Interviewer: The target is bacterial purine nucleoside phosphorylase: MILPRMVQSPLLRSASGVFHVFQGIDPQPGRGEEERLRAVFCVPPDRVGTLLQVHSGTALEMEEGDAWDGRRAGDALWTAVPGTGAGVYTADCVPVLLAHPGVPVCAAIHAGWRGLAADVIGEAVRAIAARFGSSATDRILAAAGPSARGCCYEIGEEVADLLAPLPGGGRHLRKGGAPGKWTADLPSLAAEALVVSGIPRDRLEIAGPCTVCSRAFHSWRREKSLTGRQLSFIYIAGPPGGGADPRRSGRLR

The starting minibinder is: MTEKEEKIFRAYLEGYIKEGLETEDLEEFELIAASIQVILHVLGIPPPKKMRDEFKKRREELRKK

Backbone model:
């Protein structure tokens, strides 16, 4: 039995009481994610919320009592409830995970070029800041995971024009080899959006490889409609004895 | 984690270690090493000394290309 390739941010891994992972292609499709969450990560699958991702700038708070099973439209999901988590599915778009080391809050953000242009990252950070105070953003830890990078992610001039005004657009867009073509480094643009949203550069990092280049990851650019998507998620451990907790008593330290 | 679950995780760990030592591609090697770190995190154990030494040596070999 083989697991997908997996990446953690050392920065997010340092957050006590939080578990996160960026995953690649499931080598055993059709049996994978819920069994891995439950059996491998010891995380209840029904406690990790997901969205119907529509490439928007919409960020949602995961509220208790509601179902978060991939049917609500949005592209960022955050939770402040111990024993819950949030996840996003990607194939080249940037999976951004957030956690706060001092309060129980985490987020998962799906940021493709449309979501970057719509500032989905800023929307998620502002929602957390509205709940916990703007000074809380100084302590948020963030990671942008495996995604399409500037080595090969080609876009047309129309998309480049939409990305160029964004923070870092002049640095992370480059003219491509063909007329009217550009390359974009999506996780670098996501990192700049995190910085302008108030997250210090020393509290964020880019983790993992280019998904177009690495065959360990699904890539829409490489495989189009034949591709799957990988789940990246972050989870806040619950109180001891209060529910399922992959981090209780010596299991996850 | 039950004793059975721990055995399965240790089998995953051993499989990744073997694969990491056999791969010829530095990028794939580093991705395997990253995957091992996730498994070690779940198990709550430090990397075994033998694996650490072998991976350090293998990394140096792959970088010299």
């Amino acid at each position: 039995m083989i697991l997908p390739r997996m990446v953690q941010s050392p920065l997010l891994r340092s957050a006590s009481g939080v578990f996160h992972v960026f995953q690649g292609i499931d080598p055993q499709p059709g049996r994978g994610e819920e069994e891995r969450l439950r059996a491998v990560f010891c995380v209840p699958p029904d406690r990790v919320g997901t969205l119907l991702q529509v490439h928007s700038g919409t960020a949602l708070e995961m509220e208790e009592g509601d179902a978060w099973d991939g049917r609500r439209a949005g592209d960022a999901l955050w939770t402040a409830v111990p024993g819950t988590g949030a996840g996003v599915y990607t194939a080249d778009c940037v999976p951004v995970l957030l956690a706060h080391p001092g309060v129980p809050v985490c987020a998962a953000i799906h940021a493709g070029w449309r979501g970057l242009a719509a500032d989905v990252i800023g929307e998620a950070v502002r929602a957390i800041a509205a709940r916990f105070g703007s000074s809380a953003t100084d302590r948020i830890l963030a990671a942008a995971g495996p995604s399409a990078r500037g080595c090969c992610y080609e876009i047309g001039e129309e998309v480049a024009d939409l990305l160029a005004p964004l923070p870092g657009g002049g640095r992370h867009l480059r003219k491509g080899g063909a007329p009217g073509k550009w390359t974009a480094d999506l996780p670098s643009l996501a990192a700049e959006a995190l910085v302008v949203s108030g997250i210090p550069r020393d509290r964020l990092e880019i983790a993992g490889p280019c998904t177009v280049c690495s065959r360990a990851f699904h890539s829409w650019r490489r495989e189009k409609s034949l591709t799957g998507r990988q789940l990246s998620f972050i989870y806040i451990a619950g109180p001891p004895g209060g529910g399922a907790d992959p981090r209780r008593s010596g299991r996850l330290r | 984690m039950t004793e059975k679950e721990e055995k399965i995780f240790r089998a995953y760990l051993e499989g990744y270690i073997k694969e990491g030592l056999e791969t010829e591609d530095l990028e794939e090697f580093e991705l395997i090493a990253a995957s091992i770190q996730v498994i070690l995190h779940v198990l709550g154990i430090p990397p075994p000394k033998k694996m650490r030494d072998e991976f350090k040596k293998r990394r140096e070999e792959l970088r010299k290309k």

Designer: Every structure, gain, loss and tie here is computed rather than measured.

Interviewer: The first design has V38M and H41D. Binder V38 rests against target M6, Q8 and V21, while H41 hydrogen-bonds to target Q8 and touches R13 and F19. Would it bind better or worse?

Designer: Far worse, by prediction. No reliable pose emerges, so contacts can't explain it. Methionine may be too long, or aspartate a poor stand-in for the histidine ring.

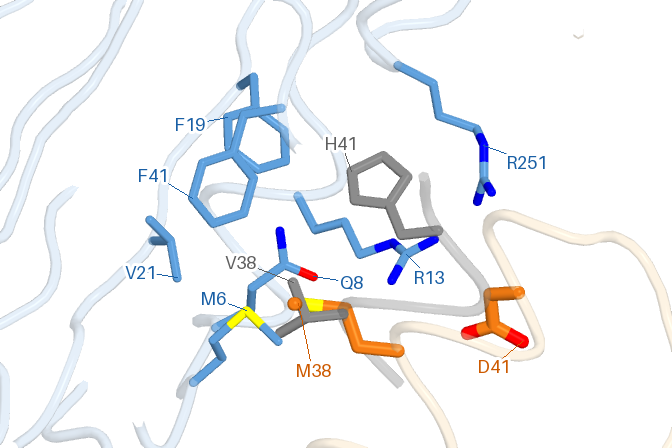
Binder V38M and H41D near target M6, Q8, R13 and F19, with old side chains gray, new ones orange and target residues blue. In every panel, a dashed line is a polar contact in that particular model; the text counts only contacts that most of the models share.

Interviewer: Back on the starting binder, E28Y replaces a salt bridge partner of target R5, and H41F replaces the histidine bonded to target Q8. Does that compromise binding?

Designer: Yes, predicted binding suffers badly, and the binder's placement is uncertain. Tyrosine has no negative charge and phenylalanine's side chain cannot make that hydrogen bond, so either loss could matter.

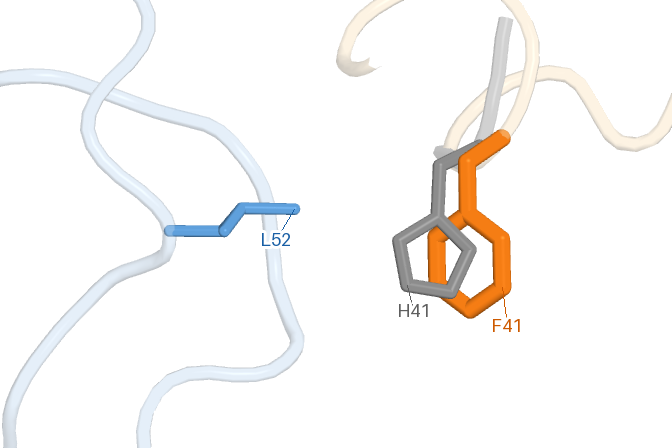
Binder H41F, shown with target L52.

Interviewer: T2D changes a binder loop residue with no stable target contact, and H41V shortens the side chain reaching target Q8, R13 and F19. Do they reduce affinity?

Designer: Yes, predicted affinity falls, so the starting binder stays. V41 only grazes target Q8 and R13, and binder V42 loses target F19. Losing histidine's reach and hydrogen bond is the likelier cause, though T2D isn't ruled out.

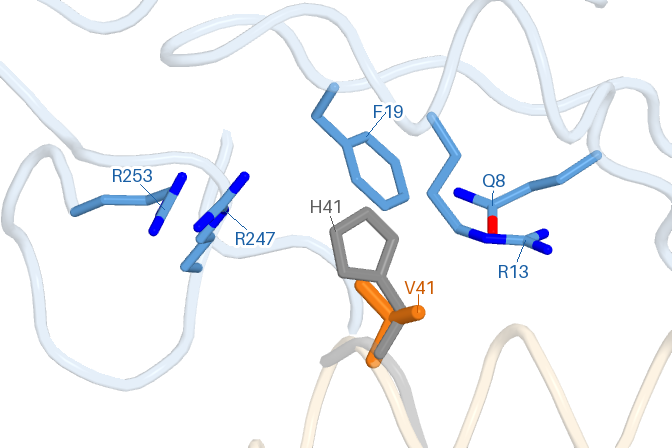
Binder H41V with target Q8, R13 and F19.

Interviewer: Binder I39 leans on target M6, and V42 on target F19. Would binding be better or worse after I39V and V42A?

Designer: Far better, as modelled, and this becomes the working design. V39 now meets target V40, and A42 lies against target F19 and F41. Binder I8 gains target E35 and A39, and binder M1 gains target L252, although Y12 loses target M1 and H41 loses target F19. Smaller side chains on the second helix may let the binder settle more closely, but neither substitution can take sole credit.

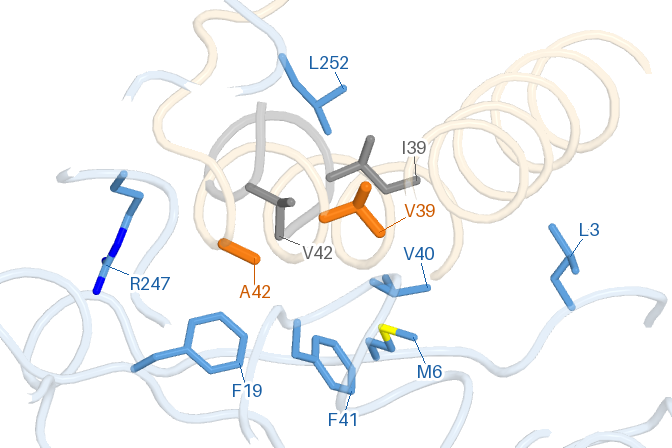
Binder I39V and V42A with target M6, F19, V40 and F41.

Interviewer: In that working design, F9 touches target L252 and A42 touches target F19 and F41. Do F9A and A42V compromise binding?

Designer: No, the prediction is about level, and the working design is kept. A9 has no lasting contact, while V42 retains both target phenylalanines. Other contacts come and go, with binder Y16 and S35 now nestling against target M6. Unless the effects cancel, F9 seems dispensable and valine acceptable at 42.

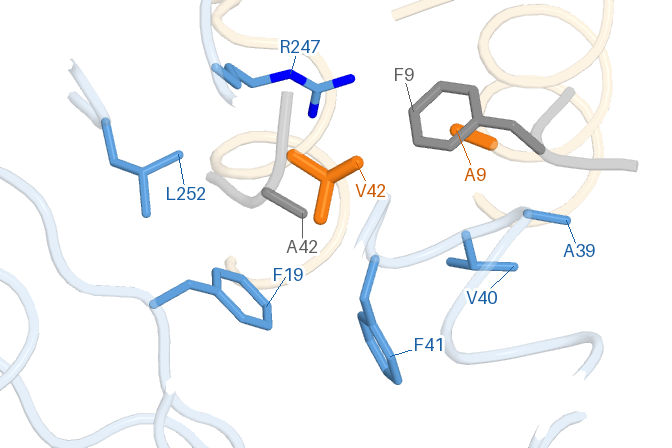
Binder F9A and A42V with target F19, F41 and L252.

Interviewer: Now A42V, beside those same phenylalanines, comes with S35L. Binder S35 hydrogen-bonds to the backbone of target M6. Does this pair reduce affinity?

Designer: Yes, the expected drop is large, and there is no trustworthy pose. Since valine is tolerated in the previous design, I suspect leucine, which adds bulk and lacks serine's hydroxyl for bonding to the target backbone.

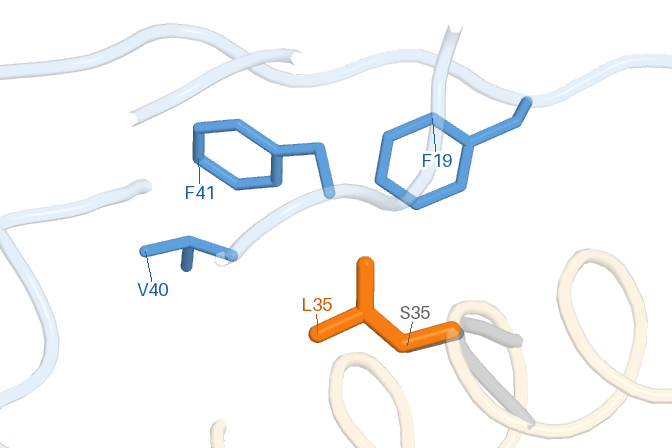
Binder S35L, shown with target F19, V40 and F41.

Interviewer: Binder A34 only brushes target M6. Would A34S, again with A42V, bind better or worse?

Designer: Much worse, the prediction says. S34 gains a hydrogen bond to the backbone of target M6, but the binder shifts. V42 now touches target F19 and P246, and binder I8 loses target E35 and A39. The new bond may favor a position that suits the rest of the interface less well.

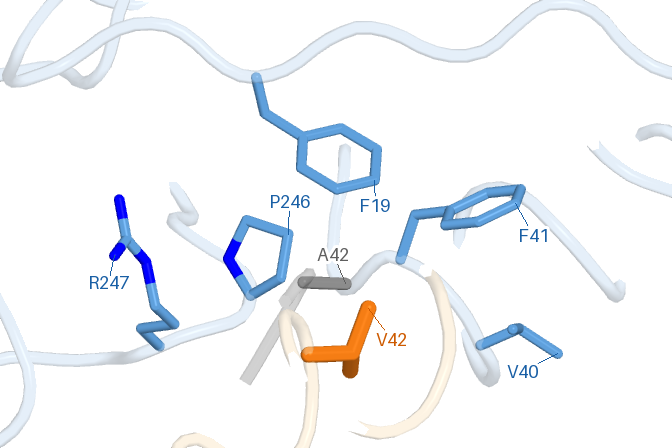
Binder A42V with target F19, F41 and P246.

Interviewer: In the working design, H41 bonds to target Q8 and lies against R13. Does H41N, paired with A42V, compromise binding?

Designer: Yes, severely in the prediction. N41 keeps both the bond to target Q8 and the contact with R13, yet the pose moves. V42 touches only target F19, and binder E5 and I8 lose target A39 and E35, respectively. A hydrogen bond alone seems insufficient at 41, so the ring's shape may matter too.

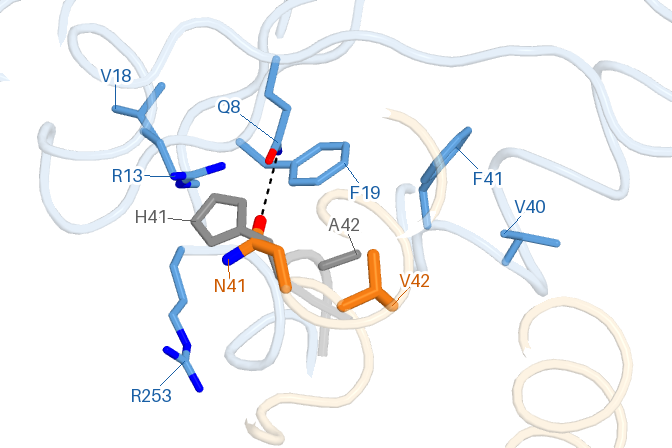
Binder H41N and A42V with target Q8, R13, F19 and F41.

Interviewer: Binder F9 contacts target L252, and L31 sits among target R5, P209 and F217. Do F9H and L31Y reduce affinity?

Designer: Yes, computed affinity falls sharply, with no dependable pose. Removing the F9 ring appears tolerable in the F9A design, so my guess is that tyrosine is too large or too polar for leucine's niche.

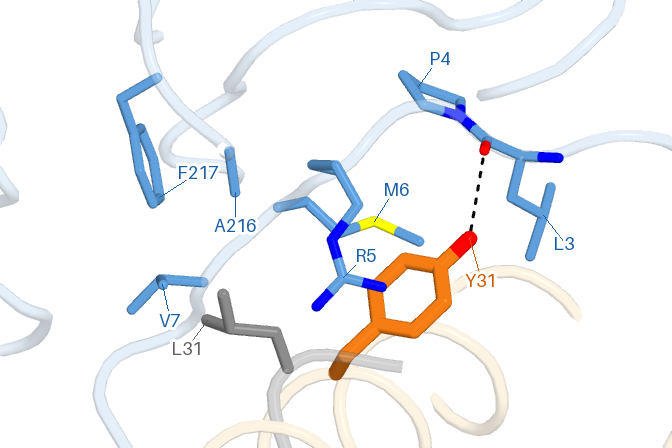
Binder L31Y with target R5, M6, A216 and F217.

Interviewer: L31N changes that same leucine, and S35I replaces the serine bonded to target M6. Better or worse?

Designer: Predicted to be far worse, and again the binder has no clear placement. Asparagine gives up hydrophobic surface, while branched isoleucine could crowd the target backbone. Either might be enough.

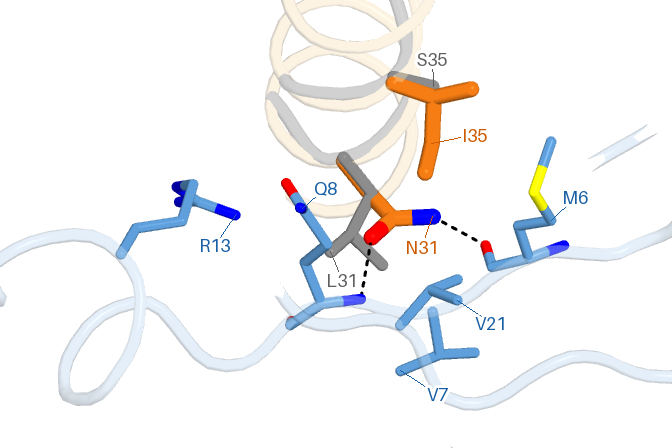
Binder L31N and S35I, shown with target M6, V7 and Q8.

Interviewer: Binder V38 fits against target M6, V7, Q8, F19 and V21, and L43 against target C42 and L252. Do V38L and L43Y compromise binding?

Designer: Yes, the modelled loss is large. L38 reaches target F41, and Y43 bonds to the backbone of target A39 while touching V40 and C42. But binder H41 loses its bond to target Q8, and A42 loses target F19. The added bulk may prop the helix away from more valuable contacts.

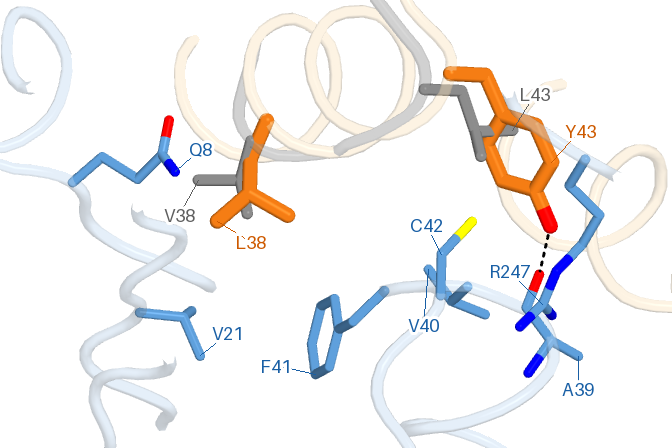
Binder V38L and L43Y with target Q8, V21, A39, F41 and C42.

Interviewer: Binder I8 lies along target E35 and A39, and A42 against target F19 and F41. Do I8H and A42I reduce affinity?

Designer: Yes, it is predicted to drop. H8 merely skims target V40, and I42 keeps target F19 but not F41. Weaker packing by the first helix, crowding at 42, or both could be responsible.

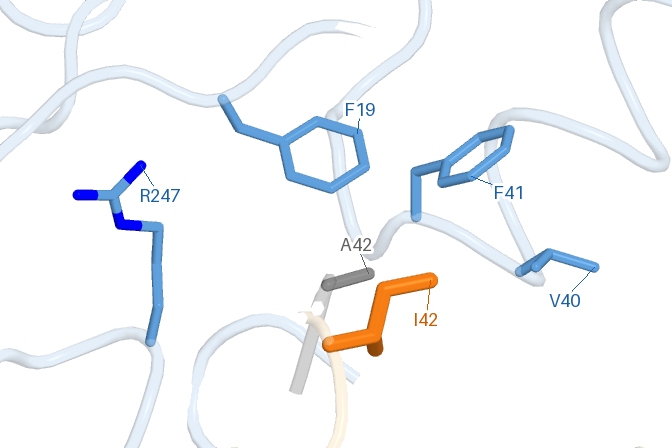
Binder A42I with target F19, V40 and F41.

Interviewer: Binder I32 rests against target R5, and S35 bonds to the backbone of target M6. Would binding be better or worse after I32Q and S35V?

Designer: Far worse, as computed, with the pose too uncertain to read contacts from. Valine, like leucine and isoleucine at 35, trades the hydroxyl for hydrophobic bulk, which may be the shared problem. Polar glutamine at 32 could also contribute.

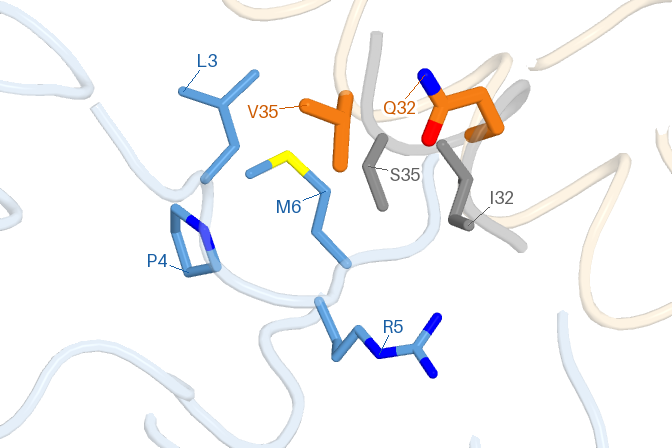
Binder I32Q and S35V with target L3, P4, R5 and M6.

Interviewer: Binder A11 has no consistent target contact, and E28 forms a salt bridge with target R5. Do A11E and E28D compromise binding?

Designer: No, they are a predicted improvement, and both join the working design. E11 makes no lasting contact either, while D28 keeps the salt bridge. Binder Y16 and S35 gain packing against target M6, and V38 gains target F41. The shorter acid may draw the helix closer, though an indirect contribution from E11 is possible.

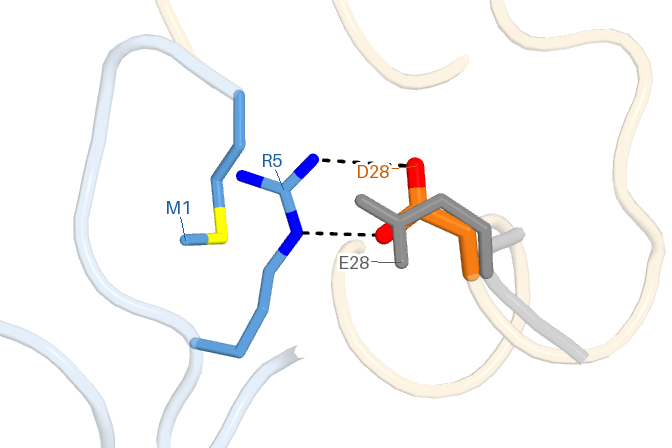
Binder E28D with target M1 and R5.

Interviewer: In that design, I8 touches target E35 and A39, and L43 touches target C42. Do I8E and L43V reduce affinity?

Designer: Yes, expected affinity falls. E8 keeps target A39 but brings its negative charge close to target E35. V43 only grazes target V40, P246, R247 and S249, and binder V38 loses target F41. Repulsion, looser packing or both may be the cause.

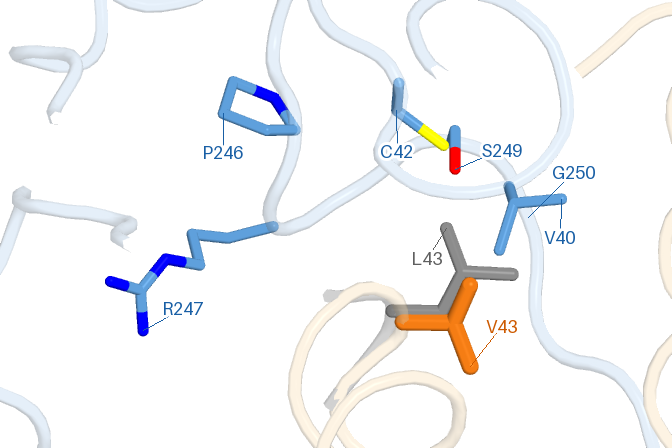
Binder L43V with target V40, C42, P246, R247 and S249.

Interviewer: Which design comes out best overall?

Designer: The one carrying A11E, E28D, I39V and V42A, which is predicted to bind far better than the start, with a confidently modelled interface: MTEKEEKIFREYLEGYIKEGLETEDLEDFELIAASIQVVLHALGIPPPKKMRDEFKKRREELRKK

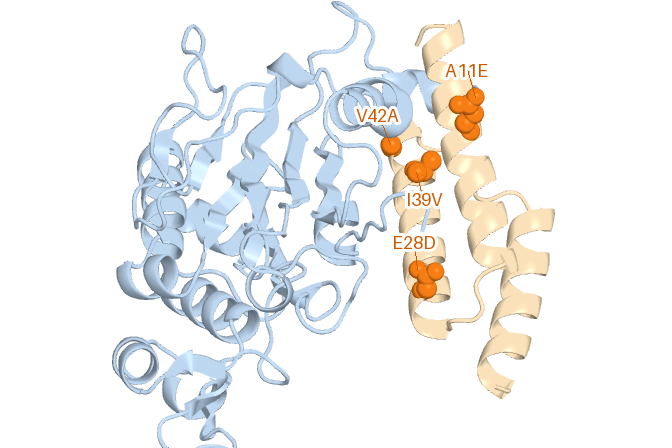
The final complex, with the target pale blue, the binder pale orange and the side chains that differ from the start as orange spheres.

Interviewer: What does this target want from a binder?

Designer: The predictions favor a second helix that fits closely. That means leucine at binder position 31 against target R5, P209 and F217, serine at 35 bonding to the backbone of target M6, and histidine at 41 meeting target Q8 and R13. They favor compact hydrophobic side chains around these, with valine at 38 and 39 and alanine at 34 and 42, plus an acid at 28 for target R5. On the first helix, binder I8, Y12 and Y16 supply packing, and E19 makes another salt bridge to target R5.

Because the substitutions come in pairs, individual blame is an inference. Still, the predictions argue against hydrophobic bulk at binder position 35, longer side chains at 38, tyrosine or asparagine at 31, replacing the histidine at 41, and an acid at 8 beside target E35.